# Fitting an antibody to phosphoribosyl-AMP cyclohydrolase

How does an antibody grip a surface made mostly of loops, where small residues and polar backbone lie among histidines and aliphatic side chains? Burying nonpolar surface pays, but stripping water from a polar group has a cost unless a new partner replaces it. This is the problem posed by a site on phosphoribosyl-AMP cyclohydrolase from Ignicoccus hospitalis.

Target sequence: MMRVSEEEAKRIAERLNYRWPDRTVVAVAQEYKSGKVLMVASMNKEAVIKTLTTGIVHYWSKSRKELWVKGATSGHVQVLEKFYYDCDADSVLLVVRQASLIACHEGYRSCFHYKVEEGGVKVEEPSYE

Starting antibody Fv: VH: QVQLQESGPGLVKPSETLSLTCTVSGFSISDNFLHWVRQAPGKGLEWLGVIVLSRLAHYNTPFTSRLTISVDTSKNQFSLKLSSVTAADTAVYYCARPYASGFKHWGQGTLVTVSS VL: EIVLTQSPDFQSVTPKEKVTITCRASQSVGRYLHWYQQKPDQSPKLLIKHASTLVSGIPSRFSGSGSGTDFTLTINSLEAEDAATYYCQQNLFKPVTFGQGTKLEIK

The two are predicted to dock like this:
């Protein structure tokens, strides 16, 4: 679990370019062991600071206009292992341990479970492990 | 085995602070999600909040200004403080722990009465 | 907030009959719907997790089904000890919410 002090978290958060109208960056969650991309979401400055200080990933919900901790009530939180930002500082990569194999509310391991192939669209099987 | 046990005063005066402790055994508080749930006499179950991995508390909206959930890992305890209580806060208070999502483990519950 | 509406609120039932209790969510909770039994002066007891998974140690006469917004708890041959109040509960979204309860009594 990666954690930093509140002062360091604030310094890191000030380095990011919150370019979108609601003052957010793009956040990509990647599974620590497999490298699988789990989801894409948004983080505002507060979400970045709380993620870095607690080691538990916080997102910004654009639809509800509030901070959101995936799985806080179900126990399927994302525990931060590594934090990267890109060269434009407008996107972050969150390398996480997911407390369950479910990232999507439809019960799939990844929100990216509709695969486009030559024969059409394939749905990959859900994982509840 | 896994056990949770609530403790605290059974009677609290209006406007004072209700303080309860849940003592746990059979698991590490730091690796768990620990909830408080209450039930007014003859009524349904009401979720109060959760402490996530001993680090992050989330509260039900009506309680955000009055409720604090905290941990003492050295004593295997987590606690509830509810300030400015009224008769509406009279209830049986439970601590609970999920296992694979549902609340598998519950304390026995403790009745707290708010009365002059 | 997700409102869970149970039906019926109360039912008086004869032993060995089949009992069905429904729970409807105000919006989809996927499979994050759990069922509890509560007897007087006792803590709730988890019966079914994730809509349909029977918890270890719970009698096989209990079963659950559904996903999304519509869920059902079934007791396939009611026994006298099943007289209790039953609650559904979702934990996909904060706050965690419970249904209003269904009280079963034995005739």
């Amino acid at each position: 679990m990666m954690r930093v002090s509140e002062e360091e978290a604030k310094r890191i958060a000030e380095r990011l370019n919150y370019r979108w109208p609601d003052r957010t960056v793009v956040a990509v969650a990647q599974e620590y062991k497999s490298g699988k991309v789990l989801m894409v979401a948004s983080m505002n400055k507060e979400a970045v600071i709380k993620t870095l200080t607690t080691g538990i990933v916080h997102y910004w919900s654009k639809s509800r206009k509030e901070l959101w901790v995936k799985g806080a009530t179900s126990g399927h939180v994302q525990v931060l292992e590594k934090f990267y930002y890109d060269c434009d500082a407008d996107s972050v990569l969150l390398v996480v341990r997911q407390a369950s194999l479910i990232a999507c509310h439809e019960g799939y391991r990844s929100c990216f479970h509709y695969k486009v192939e030559e024969g059409g669209v394939k749905v990959e099987e859900p994982s509840y492990e | 085995q896994v056990q949770l046990q609530e403790s605290g005063p059974g009677l609290v005066k209006p406007s004072e602070t209700l303080s309860l402790t849940c003592t746990v055994s059979g698991f590490s508080i730091s690796d768990n999600f620990l909830h408080w749930v209450r039930q007014a006499p003859g009524k349904g179950l009401e979720w109060l909040g959760v402490i996530v991995l001993s680090r992050l508390a989330h509260y039900n909206t009506p309680f955000t200004s009055r409720l604090t959930i905290s941990v003492d890992t050295s004593k295997n305890q987590f606690s509830l403080k509810l300030s400015s209580v009224t008769a509406a806060d009279t209830a049986v208070y439970y601590c609970a722990r999920p296992y694979a999502s549902g609340f598998k483990h519950w304390g026995q519950g403790t009745l707290v009465t708010v009365s002059s | 907030e997700i409102v869970l509406t149970q039906s019926p609120d109360f039912q008086s039932v004869t032993p060995k009959e089949k009992v069905t209790i429904t729970c409807r969510a105000s919006q989809s909770v996927g499979r994050y719907l759990h069922w509890y039994q509560q007897k007087p002066d006792q803590s709730p007891k988890l019966l079914i997790k994730h809509a349909s998974t029977l918890v270890s140690g719970i009698p096989s006469r209990f079963s659950g089904s559904g996903s999304g917004t519509d869920f059902t708890l079934t007791i396939n041959s009611l026994e006298a000890e099943d007289a209790a109040t039953y609650y559904c509960q979702q934990n996909l979204f904060k706050p965690v919410t419970f249904g209003q309860g269904t009280k079963l009594e034995i005739k």

HC and LC mark the binder's heavy and light chains, each numbered sequentially. Every structure and binding effect here is a computer prediction rather than a measurement. Each mutant is compared with the parent sequence, meaning the best design so far.

## HC F33W, HC R55D and LC Y32N

Q: Are HC F33W, HC R55D and LC Y32N a help, a hindrance, or neither for binding?

A: A predicted hindrance, so they are dropped. They enlarge one ring, reverse a charge and remove another ring, but neither design has a reliable pose from which to read contacts.

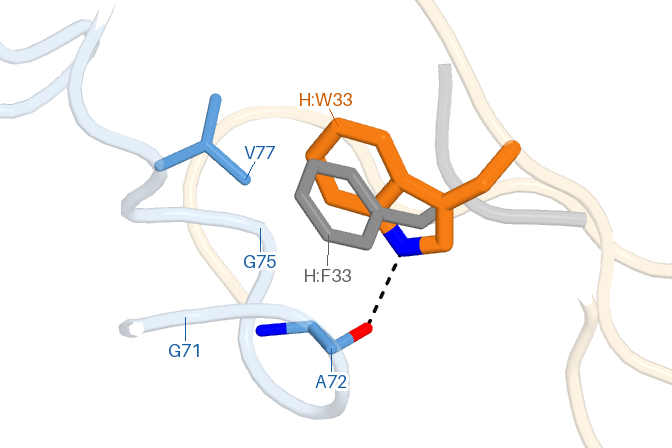
HC F33W near target Gly71, Ala72, Gly75 and Val77, with the old side chain overlaid in gray, the new in orange and target residues in blue. Here and below, any dashes link polar atoms that lie close in one sampled model; the text follows the consensus of the predictions, so the two can differ.

## HC V52I, R55P and H58F

Q: Do HC V52I, R55P and H58F give the target a stronger partner?

A: No, a weaker one is predicted. The pose remains uncertain, so contacts cannot explain the effect of these CDR-H2 edits.

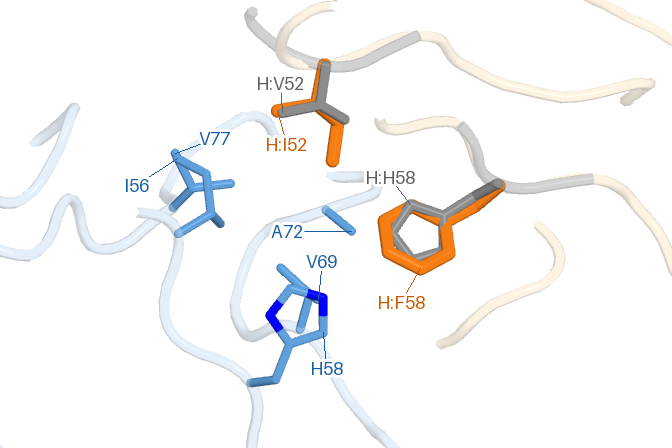
HC V52I and H58F near target Ile56, His58, Val69, Ala72 and Val77.

## HC R55Y and LC N91T

Q: What do HC R55Y and LC N91T do to the interaction?

A: They are predicted to loosen it. Again there is no dependable pose to interpret, and the starting design stays.

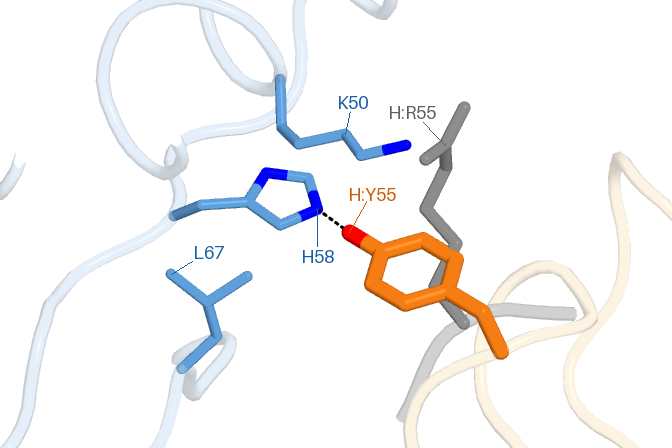
HC R55Y, old binder overlaid on the new pose, near target Lys50, His58 and Leu67.

## HC V52I

Q: Is HC V52I alone a gain, a loss, or neutral?

A: A predicted gain, and it is kept. A credible pose emerges, with HC Ile52 against target Ala72, plausibly because the extra carbon improves the nonpolar fit. The earlier loss with this edit therefore points to HC R55P, HC H58F or both.

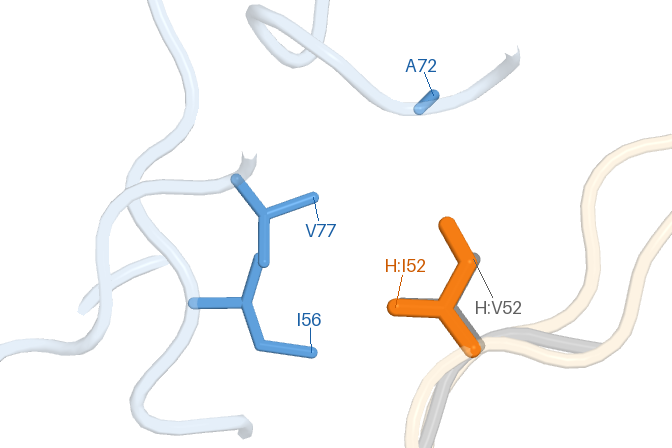
HC V52I near target Ile56, Ala72 and Val77.

## HC R55T, HC A100N and LC H50N

Q: Do HC R55T, HC A100N and LC H50N make a poorer binder?

A: No, an equivalent one is predicted, and the parent sequence stays. HC Arg55 lies against target Met1 and the like-charged Arg3; threonine keeps the Arg3 contact without the charge. Neither new asparagine holds the target. LC Asn91 gains a hydrogen bond to the target's Thr73 backbone while LC Leu92 leaves target His105, so effects may cancel.

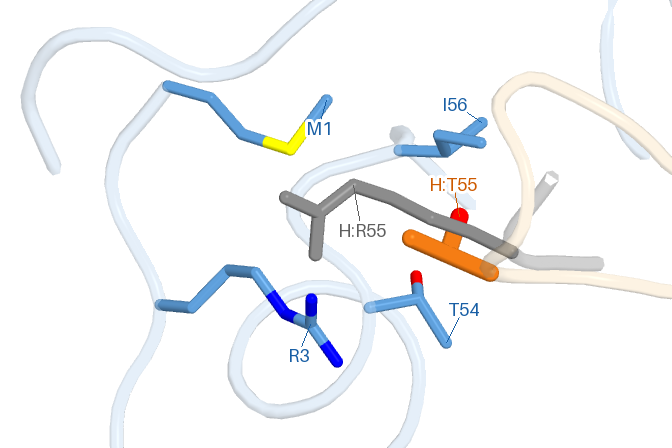
HC R55T near target Met1, Arg3, Thr54 and Ile56.

## HC R55A, HC P98L and LC L92F

Q: What is the verdict on HC R55A, HC P98L and LC L92F: help, hindrance, or neither?

A: A predicted help, and all three carry forward. HC Ala55 removes the charge beside target Arg3, only grazing it, Thr54 and Ile56. In CDR-H3, HC Leu98 reaches target Ser74, where proline had no steady contact. LC Phe92 gives up target His105 and brushes Thr73, whose backbone gains a hydrogen bond from LC Asn91. Less repulsion and new packing may both contribute.

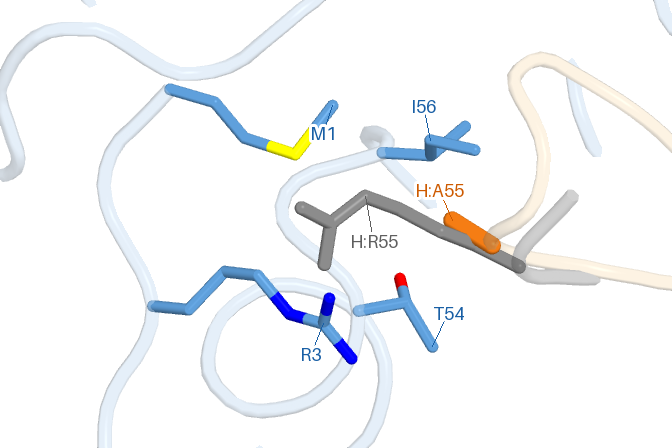
HC R55A near target Met1, Arg3, Thr54 and Ile56.

## LC F92L

Q: Does LC F92L give the target a stronger partner than the parent sequence?

A: Yes, a slightly stronger one is predicted, and it is kept. The restored CDR-L3 leucine adds a light touch on target His105 to that on Thr73. The previous gain thus probably comes from the HC edits.

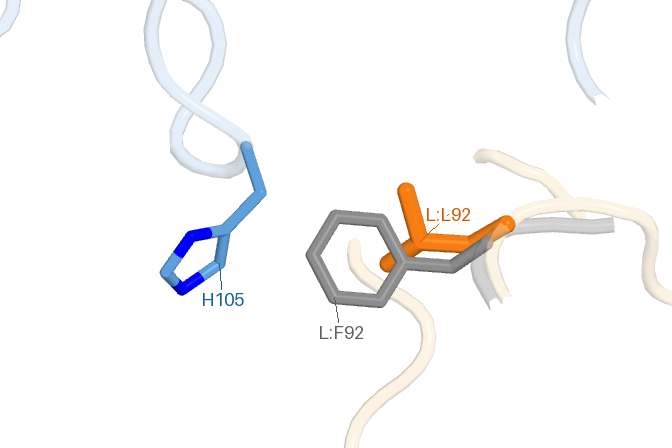
LC F92L near target His105.

## HC A100D, HC G102P and LC P95V

Q: How do HC A100D, HC G102P and LC P95V affect the interaction?

A: Not notably; the modelled interaction holds, and they are set aside. Neither CDR-H3 position steadily contacts the target, and LC Val95 merely skims target Thr73. Elsewhere, new packing, including HC Leu53 on target Met1, may offset losses such as LC Asn91's backbone hydrogen bond with target Ser74.

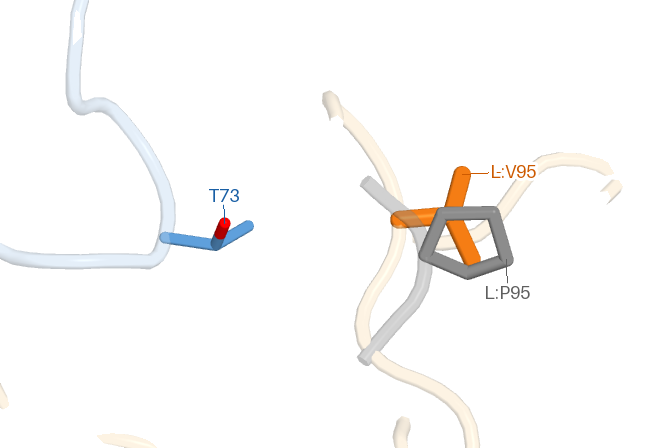
LC P95V near target Thr73.

## LC Y32F

Q: Is LC Y32F a gain, a loss, or neutral?

A: Neutral by prediction, so tyrosine stays. Either CDR-L1 ring rests on target Ser74 and His76, suggesting that the hydroxyl adds little.

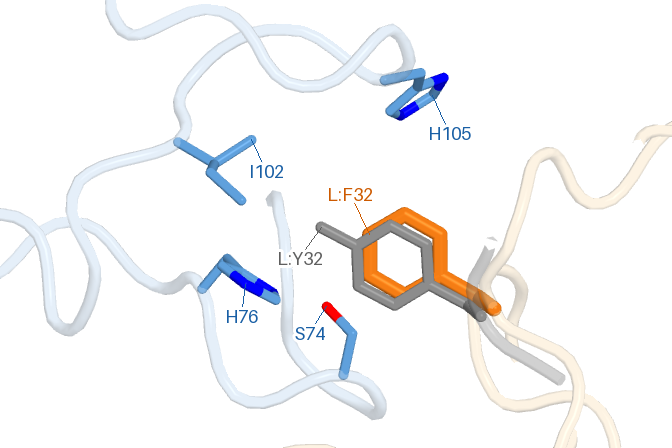
LC Y32F near target Ser74, His76, Ile102 and His105.

## LC A51G

Q: Is the LC A51G mutant a poorer binder than the parent sequence?

A: No, it is computed to be equivalent, and alanine stays. Neither residue at this CDR-L2 position engages the target, and a new contact between HC Ile52 and target Val77 brings no evident benefit.

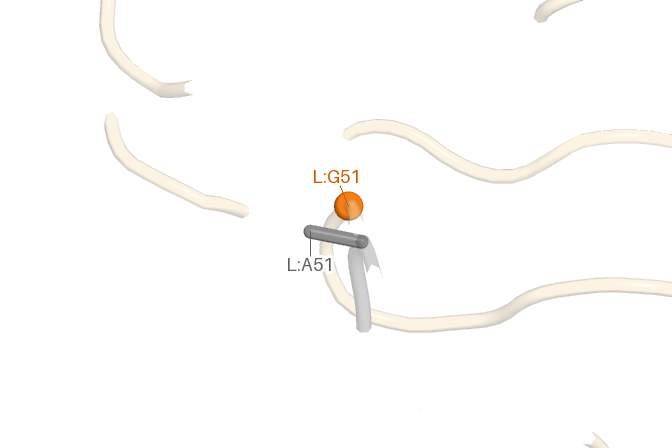
LC A51G, with no target residue close enough to draw.

## HC F33I, HC I52Y and LC K94S

Q: Are HC F33I, HC I52Y and LC K94S a help, a hindrance, or neither?

A: A large predicted hindrance, and they are discarded. In CDR-H1, HC Phe33 covers target Gly75 and Val77, whereas isoleucine only grazes Ala72 and Gly75. The bulkier HC Tyr52 keeps target Ala72 but trades Ile56 for Val69. LC Ser94 scarcely reaches target Thr73, which lysine packed against. The pose shifts, and HC Trp47 loses target Thr73 too. No single edit can be blamed.

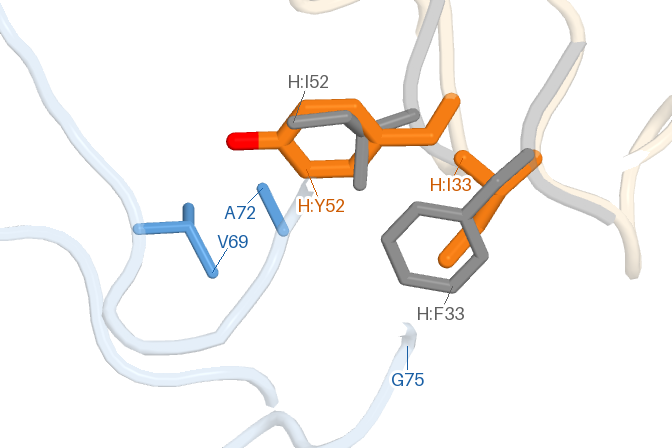
HC I52Y and F33I, old binder overlaid on the new pose, near target Val69, Ala72 and Gly75.

## LC L92P and K94S

Q: Do LC L92P and K94S give the target a stronger partner?

A: No, an equivalent one is predicted, and neither is kept. LC Pro92 brushes target Thr73 and Ser74, leaving His105. LC Ser94 again loosens contact with target Thr73, while other contacts come and go. Tolerance of serine here suggests that the preceding loss owes more to the HC edits.

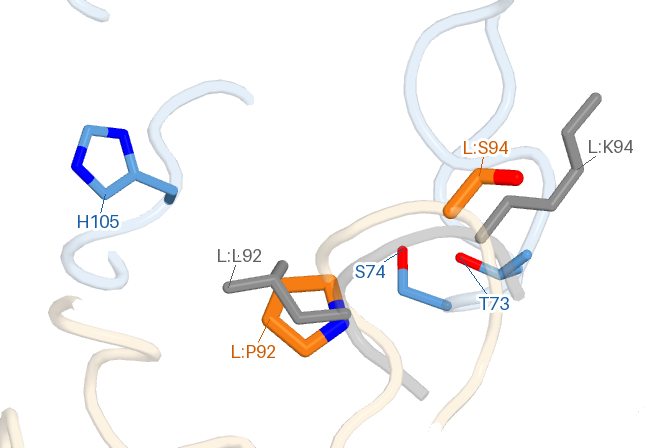
LC L92P and K94S near target Thr73, Ser74 and His105.

## HC H58L and LC V96A

Q: What do HC H58L and LC V96A do to the interaction?

A: They are predicted to tighten it, and both join the parent sequence. HC Leu58 retains target Val69, LC Ala96 retains target Thr73, and HC Ile52 gains target Val77. Leucine may match the aliphatic valine better than a ring does, though neither edit is tested alone.

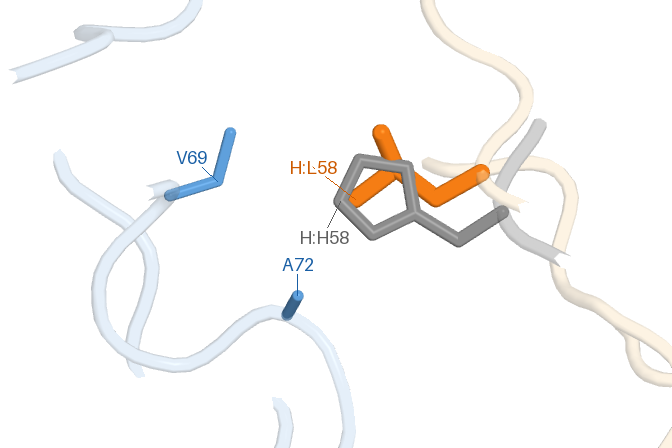
HC H58L near target Val69 and Ala72.

## HC L58F

Q: Is HC L58F a gain, a loss, or neutral?

A: A large predicted loss, so leucine stays. The ring keeps target Val69 and adds Ala72, but HC Ile52 loses target Ile56 and Ala72, and HC Leu56 loses target His58. Phenylalanine seems to crowd out its neighbors, and gains elsewhere, including a hydrogen bond from HC Ser101 to target His76, do not compensate.

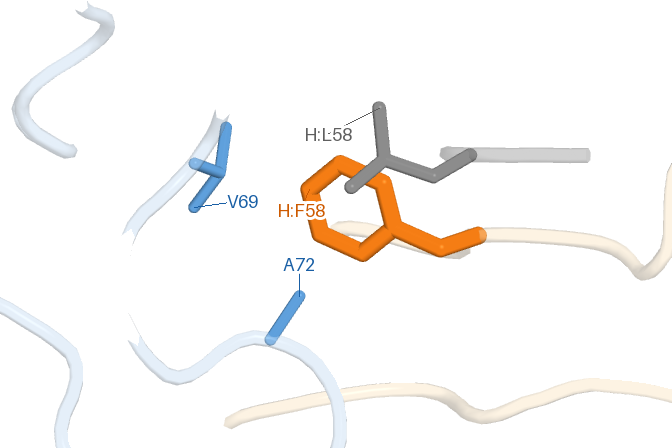
HC L58F near target Val69 and Ala72.

## HC A55V, HC F103L and LC F93S

Q: Do HC A55V, HC F103L and LC F93S make a poorer binder?

A: No, a better one is predicted, and all are kept. HC Val55 settles against target Arg3 and Ile56, which alanine only grazed. HC position 103 makes no steady contact either way, and LC Ser93 sheds a faint touch on target Arg64. LC Asn91's hydrogen bond to target Thr73 drops out in this comparison. Valine's uncharged packing is a plausible cause of the gain, but it is not isolated.

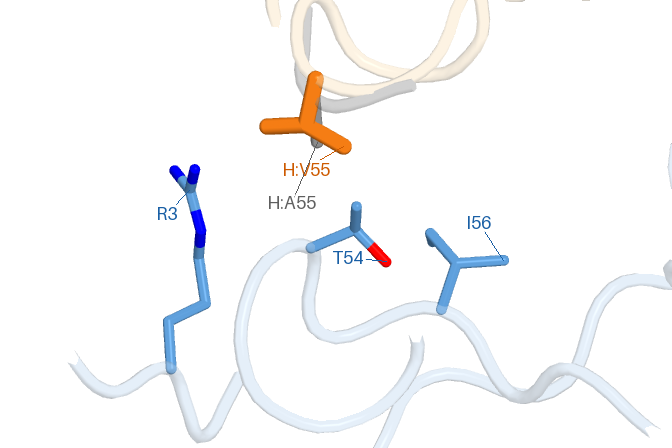
HC A55V near target Arg3, Thr54 and Ile56.

## The resulting design

This last mutant is the best overall, predicted to bind far better than the start, with a confidently modelled interface. It carries HC V52I, R55V, H58L, P98L and F103L, plus LC F93S and V96A.

Final sequence: VH: QVQLQESGPGLVKPSETLSLTCTVSGFSISDNFLHWVRQAPGKGLEWLGVIILSVLALYNTPFTSRLTISVDTSKNQFSLKLSSVTAADTAVYYCARLYASGLKHWGQGTLVTVSS VL: EIVLTQSPDFQSVTPKEKVTITCRASQSVGRYLHWYQQKPDQSPKLLIKHASTLVSGIPSRFSGSGSGTDFTLTINSLEAEDAATYYCQQNLSKPATFGQGTKLEIK

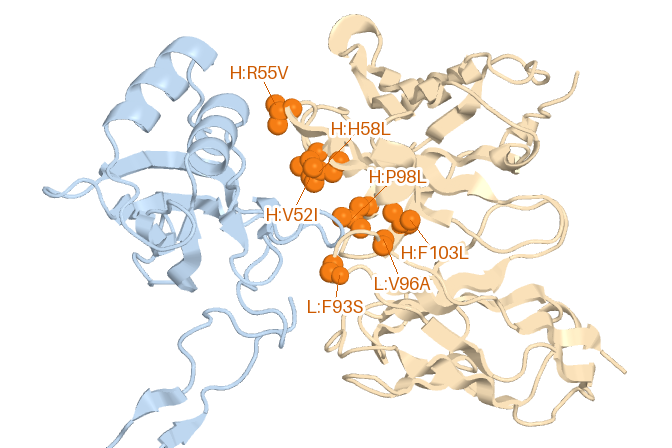
The whole final complex, target pale blue and binder pale orange, with side chains that differ from the start as orange spheres.

## What this target wants

The predictions favor medium-sized aliphatic side chains in CDR-H2: HC Ile52 on target Ala72, HC Val55 on target Arg3 and Ile56, HC Leu56 on target Ile56, His58 and Val69, and HC Leu58 on target Val69.

They also favor enclosing the target's stretch from Thr73 to Val77. The rings of HC Phe33, HC Trp47 and LC Tyr32 pack there, alongside HC Leu98, LC Lys94 and the small LC Ala96. In the final model, LC Asn91 hydrogen-bonds to the backbone of target Ser74 and Thr73, though the latter bond appears inconsistently. LC Arg31 and Leu92 add contacts with target Tyr128 and His105, respectively.

The predictions argue against phenylalanine at HC 58 and, less directly, against positive charge at HC 55 or shrinking HC 33 while enlarging HC 52. Nonpolar bulk appears useful only while it leaves neighboring contacts in place.